# Mutating a minibinder against a MarR family regulator

The target is a MarR family DNA-binding transcriptional regulator from Mucilaginibacter.

Target sequence: MVLEDGNAEKFLSVMFNLNNAIKSESEYCCKICGNLNEKELFIIAFIGEKRSVKMSDIADYIQAPLSTLTTIVDKLVTNKFLLRYNSNDDRRVVKVELDRKGKASYKEFQNRREIVAKKVLGHLTEVEKVTLIANLAQLASSIQL

Starting binder sequence: SKEESFRMALFYYDLAERLNDKMFKKIKENGEDNPESRQMAVLVAALALLQGFRYWDEFKSDN

In silico complex, binder last:
């Protein structure tokens, strides 16, 4: 498509710059949540959603060999993110749940979008907050049927 | 994958916060702290939040 308007070209250029900023920030995600890597955070979130799970359930969910999972879980248990124990129903079954640090990380993640939303709105006056929310609600209503 | 959706949700929540911090720092430095500039900055951050919300829903979905 040929751009016939300077504003259209400028808009596309800004959108490309935003897209490139998003792409270059992808490596930054590896540094969040107390030096946990993305796989470790994912495992913690899965266990948090399920409360207590078998080691085999985690291996199936993340589609990884049990030996690989055992190494990751060993690290997380040692660092107080996970608890590993034998099931009361079957002592041969090893189960995993969140320990002190894992519970804290999971809670922080669950609250993350609210924390960010509060910060984003924090620079607005109360009237500006109400106006913005009303305008967004009207936009959402206009898109629906 | 569910793992990728989880990662992308975290990425966009963090991006929303970083964009907000940078834009408001610039607004104050440039003497442009007015309702229009504040609302534009919030809307940019809100778009990033929306993407994070979409990926979070995918992570939690049963598919």

All structures and effects on binding are a prediction model's presumably reasonable guesses, not measurements.

## Design 1

What does R18K+F59K do to the starting binder, the first template? Its Arg18 forms a salt bridge with target Glu25 and touches Tyr28, while its Phe59 rests on target Phe42 and Ala45.

Result: The design ranks far worse, so the template stays. The binder cannot be placed reliably, leaving its new contacts unknown. Putting a charged lysine against a hydrophobic patch is a plausible cause.

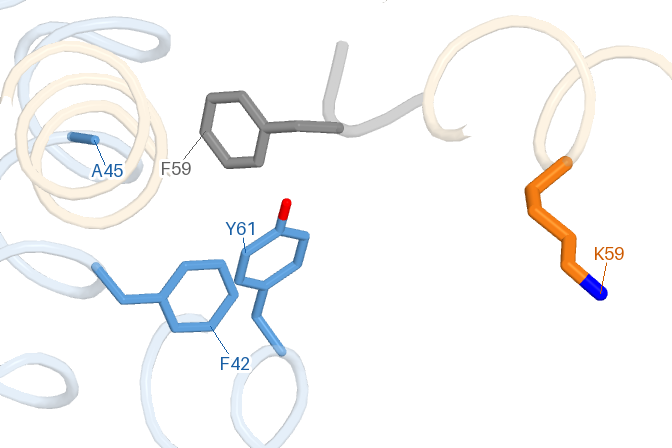
F59K overlaid on the template's pose near target Phe42, Ala45 and Tyr61, with the old side chain gray, the new one orange and target residues blue. Only one of the repeated predictions is pictured each time, with dashes for its possible hydrogen bonds; the text follows the consensus of the predictions, so the two can differ.

## Design 2

How does N20T+M40A+V42A fare? Binder Asn20 touches target Val120, binder Met40 has no lasting contact, and binder Val42 meets target Val120, Leu124 and Leu132.

Result: It is predicted to bind better and becomes the template. Thr20 reaches target Lys119 as well as Val120, Ala42 keeps only target Leu124, and Ala40 stays out of contact. Binder Gln39 gains a hydrogen bond to the backbone of target Glu128. Smaller side chains may let the binder's second helix settle more comfortably, though no single mutation can be credited.

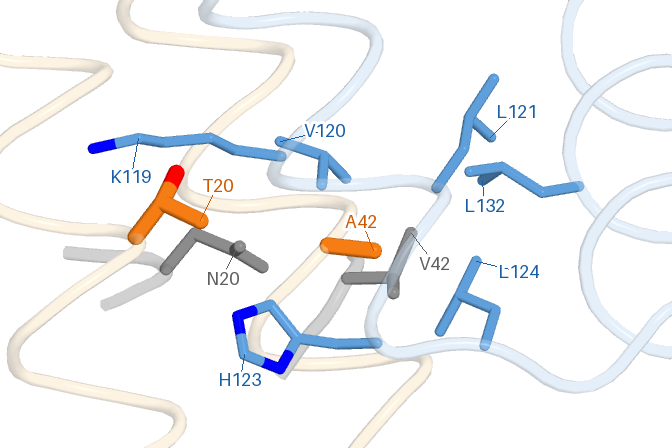
V42A and N20T beside target Lys119, Val120, Leu124 and Leu132.

## Design 3

What about Y13F+R18F+E36K? Binder Tyr13 lies against target Phe109 and Arg113, binder Arg18 engages target Glu25 and Tyr28, and binder Glu36 has no regular partner.

Result: Predicted binding hardly changes, and the template is kept. Phe13 meets target Arg112 and Arg113, Phe18 touches target Glu25 without a salt bridge, and Lys36 remains unengaged. That bridge seems dispensable.

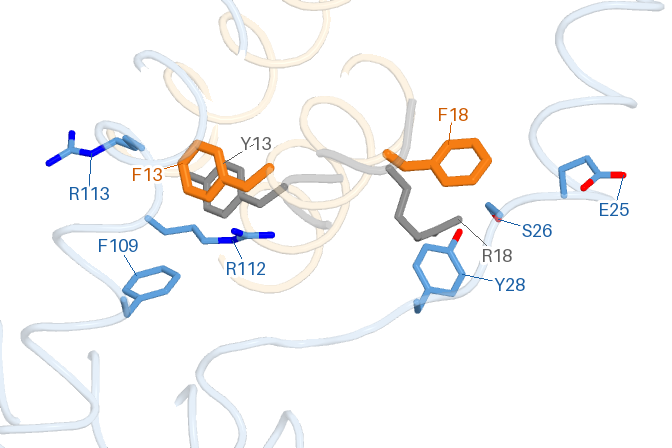
R18F and Y13F with target Glu25, Tyr28, Arg112 and Arg113.

## Design 4

What happens when F11L+Y13I swaps rings for aliphatic side chains? Binder Phe11 touches target Ser26, and binder Tyr13 touches target Phe109 and Arg113.

Result: The design ranks about level and is not adopted. Leu11 still meets target Ser26, and Ile13 lies along target Arg112 and Arg113. Nonpolar bulk apparently serves as well as aromatic rings here.

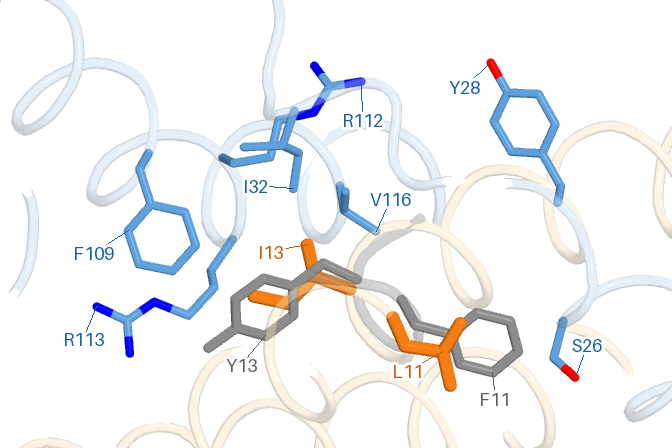
Y13I and F11L near target Ser26, Phe109, Arg112 and Arg113.

## Design 5

What follows from E17D+R18W? Binder Glu17 forms salt bridges with target Arg112 and Lys119 and touches Val116, while binder Arg18 contacts target Glu25 and Tyr28.

Result: Binding is predicted to be similar, so the template stands. Asp17 keeps its salt bridges, and Trp18 leans on target Glu25, although binder Lys22 loses its bridge there. Charge may matter more than length at position 17.

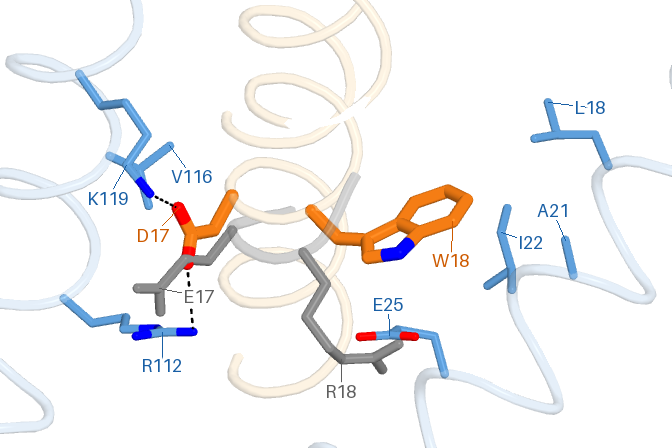
E17D and R18W with target Glu25, Arg112, Val116 and Lys119.

## Design 6

How does E17D+F53L compare? Binder Glu17 pairs with target Arg112 and Lys119, and binder Phe53 rests on target Arg113.

Result: It ranks alongside the template, which remains. Asp17 again holds its bridges, while Leu53 only grazes target Arg113, suggesting that the ring adds little.

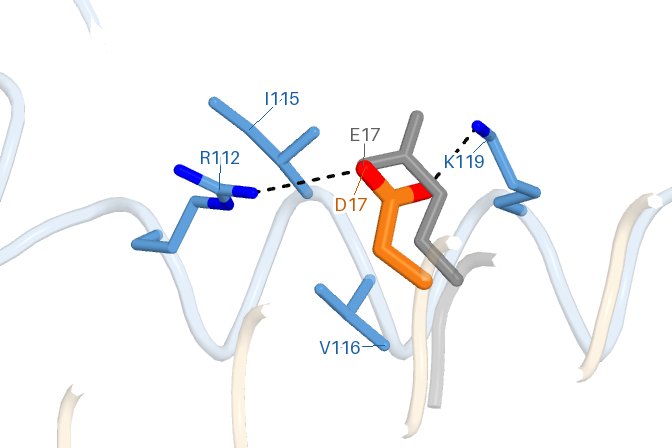
E17D facing target Arg112, Val116 and Lys119.

## Design 7

What does R18S+F53I do? Binder Arg18 bonds with target Glu25 and touches Tyr28, and binder Phe53 contacts target Arg113.

Result: The pair is predicted to improve binding and is carried forward. Ser18 and Ile53 only brush target Glu25 and Arg113, respectively, but binder Ala45 gains target Val120 and binder Leu49 gains target Ala117. Less bulk may help the helices seat, although those gains also appear in design 3 and cannot be the whole explanation.

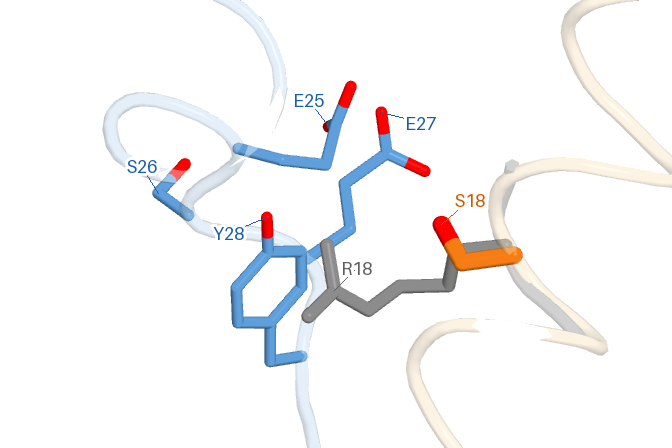
R18S beside target Glu25 and Tyr28.

## Design 8

What comes of S18A+V44S+L49F? Binder Ser18 and Val44 skim target Glu25 and Leu18, respectively, while binder Leu49 sits against target Arg113, Val116 and Ala117.

Result: The design is predicted to bind far more weakly and is dropped. Ala18 and Ser44 make no lasting contacts, Phe49 keeps the same partners, and binder Thr20 loses target Val120. The ring may crowd a snug site, or Ser44 may destabilize its helix.

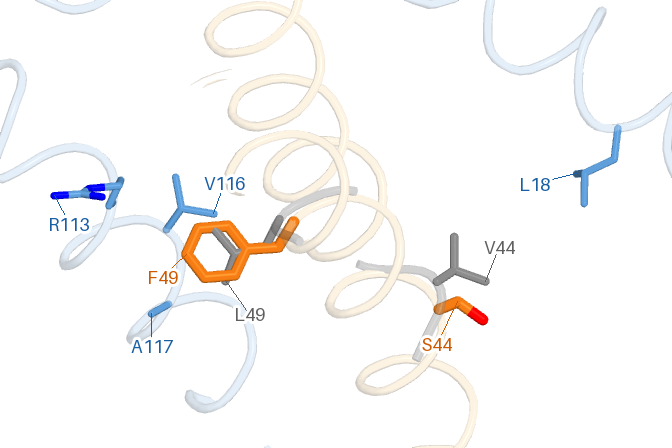
L49F and V44S with target Leu18, Arg113, Val116 and Ala117.

## Design 9

How does Y13F+T20P turn out? Binder Tyr13 now touches target Arg112 and Arg113, and binder Thr20 touches target Lys119 and Val120.

Result: It ranks worse, leaving the template in place. Phe13 retains only target Arg113 and Pro20 only target Lys119, which loses its bridge to binder Glu17. Since Phe13 is tolerated in design 3, the likelier cause is proline distorting the first helix.

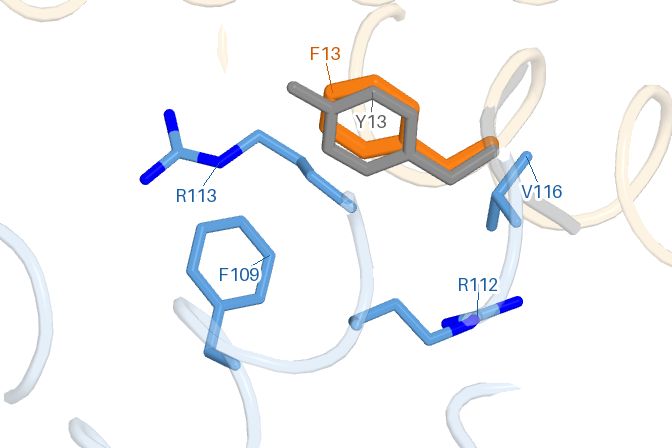
Y13F next to target Arg112 and Arg113.

## Design 10

What is the effect of E3S+I53F? Binder Glu3 forms a salt bridge with target Lys39 and touches Phe42, while binder Ile53 just reaches target Arg113.

Result: These mutations are predicted to diminish binding and are not kept. Ser3 loses the bridge. Phe53 rests on target Arg113, but the contacts that binder Ala45 and Leu49 gain in design 7 disappear. The ring may hold the second helix away, though either mutation could contribute.

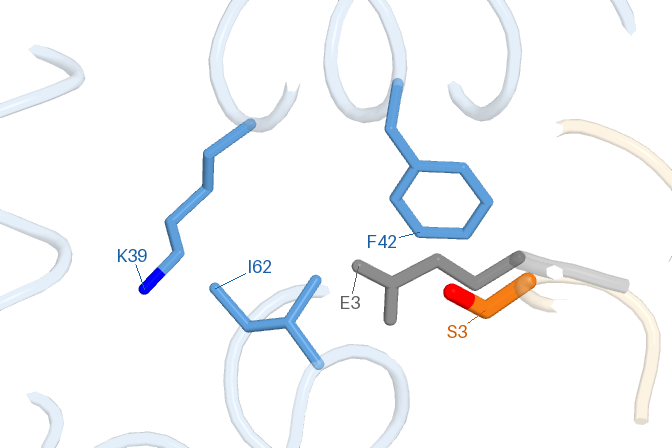
E3S near target Lys39 and Phe42.

## Design 11

Where does D14N+D21E+F59W rank? Binder Asp14 pairs with target Arg112 and touches Cys29, binder Asp21 pairs with target Lys119, and binder Phe59 covers target Phe42, Ala45, Phe46 and Glu49.

Result: It ranks about the same, and the template holds. Asn14 hydrogen-bonds to target Arg112, and Glu21 keeps its bridge. Trp59 trades target Phe42 and Phe46 for Phe109 and a hydrogen bond to Tyr61. Gains and losses may cancel.

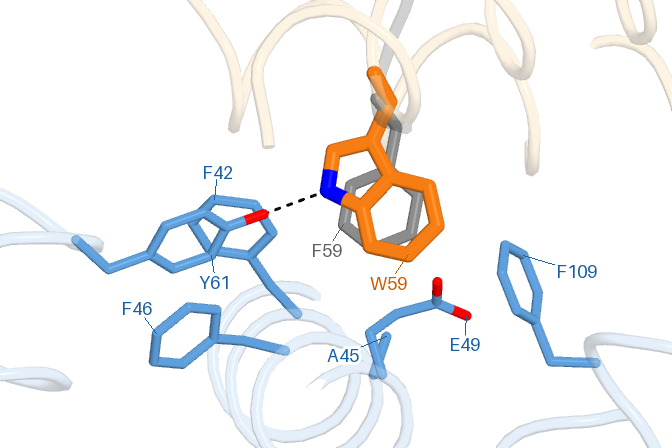
F59W among target Phe42, Ala45, Glu49, Tyr61 and Phe109.

## Design 12

What about E3K+L10M? Binder Glu3 contacts target Lys39 and Phe42, and binder Leu10 lightly touches target Ile32.

Result: Predicted binding is essentially unchanged, as is the template. Lys3 keeps target Phe42 but loses the salt bridge, while Met10 reaches target Phe109. The added packing may offset the charge reversal.

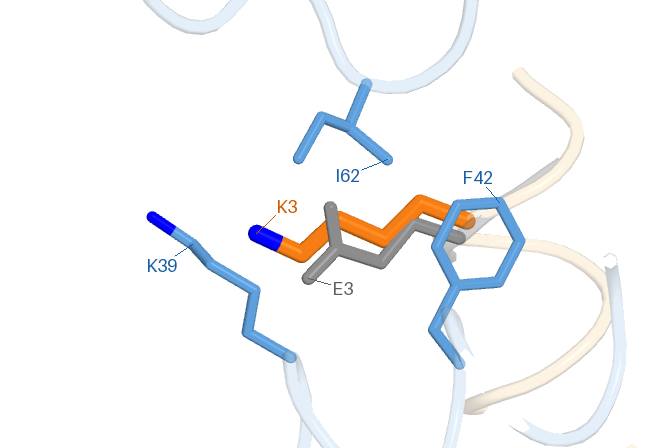
E3K beside target Lys39 and Phe42.

## Design 13

What happens with the larger side chains of T20F+A45L? Binder Thr20 and Ala45 both touch target Val120, and the threonine also meets target Lys119.

Result: They are predicted to impair binding greatly and are discarded. Leu45 stays on target Val120, but Phe20 leaves it for target His123, and binder Phe24 loses target Leu124. There is probably too little room for this combined bulk.

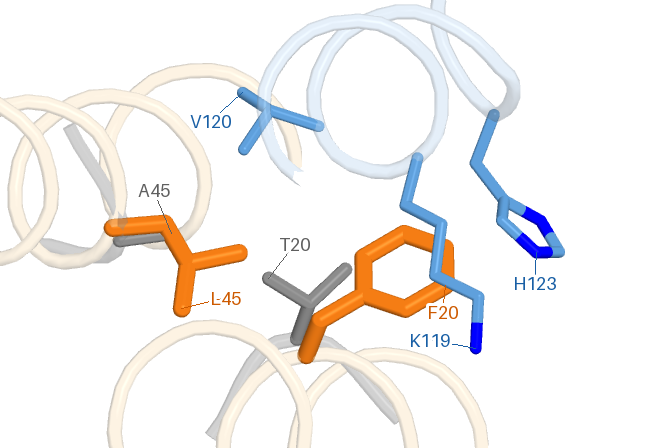
T20F and A45L around target Lys119, Val120 and His123.

## Design 14

How does L10M+D62K fare? Binder Leu10 grazes target Ile32, and Asp62, in the binder's tail, forms a salt bridge with target Lys50.

Result: The design is predicted to bind more tightly and becomes the template. Met10 lies against target Phe109, binder Lys2 gains target Phe46, and binder Leu15 and Leu19 gain target Glu25. Flexible methionine plausibly suits the aromatic surface, but it is never tested alone. Lys62 has no lasting partner, so the contacts do not explain its role.

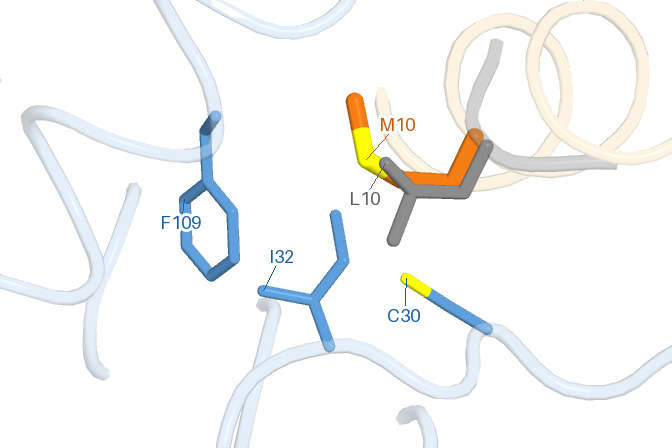
L10M with target Cys30, Ile32 and Phe109.

## Design 15

What does L15Y+A16M+R38F bring? Binder Leu15 sits on target Ile22, Glu25 and Ser26, binder Ala16 brushes target Val116, and binder Arg38 pairs with target Glu128.

Result: It ranks far worse and is set aside, with no dependable model of the complex. Crowding along the first helix or loss of the salt bridge could be responsible.

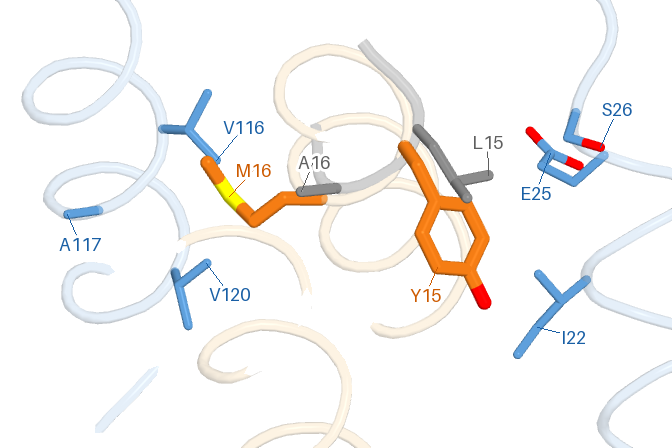
L15Y and A16M overlaid on the template's pose near target Ile22, Glu25, Ser26 and Val116.

## Design 16

What follows from E3D+R7Y? Binder Glu3 engages target Lys39 and Phe42, and binder Arg7 touches target Glu38.

Result: The design is predicted to bind worse and is not kept. Asp3 loses the bridge and only skims target Phe42 and Tyr61, while Tyr7 meets target Glu38 and Phe42. Farther away, binder Ile53 and Asp57 let go of target Arg113, hinting at a shift of the whole binder.

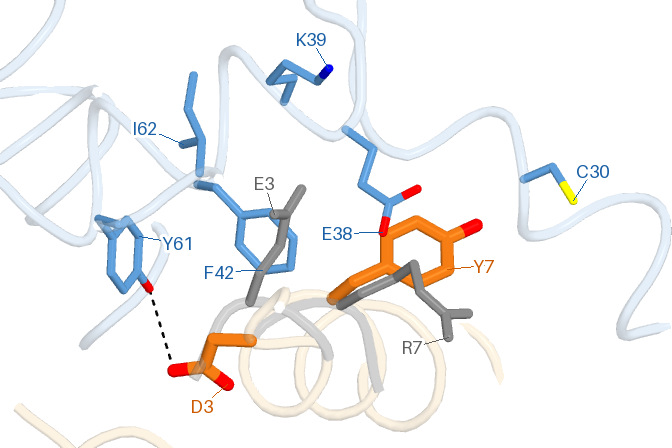
E3D and R7Y near target Glu38, Lys39, Phe42 and Tyr61.

## Which design ranks best?

Design 14 does, ranking far better than the start, with a confidently predicted interface. It carries L10M+R18S+N20T+M40A+V42A+F53I+D62K.

Final sequence: SKEESFRMAMFYYDLAESLTDKMFKKIKENGEDNPESRQAAALVAALALLQGIRYWDEFKSKN

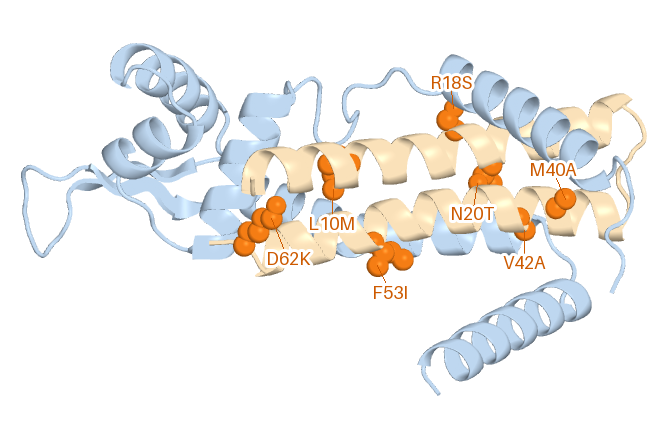
The final complex, with the target pale blue, the binder pale orange and the mutated side chains as orange spheres.

## What does this target want from a binder?

The predictions favor hydrophobic cover for the target's Phe42, Ala45 and Phe109 patch, supplied by binder Phe6, Met10, Trp56 and an aromatic residue at 59. Binder positions 11 and 13 accept aromatic or aliphatic side chains.

Acidic binder residues at 14, 17 and 21 complement target Arg112 and Lys119, with conservative swaps tolerated. Binder Glu3 and Arg38 pair with target Lys39 and Glu128, respectively, although neither bridge is shown to be essential.

Along the target's stretch from Arg113 to Leu124, the predictions prefer modest side chains: binder Thr20, Ala42, Ala45, Leu49 and Ile53. A small serine also suffices at 18, opposite target Glu25.

They disfavor lysine at binder position 59, proline at 20, and added bulk at 15, 16, 20, 45 and 49. Each of these cautions comes from combined mutations, so the share of any single one remains uncertain.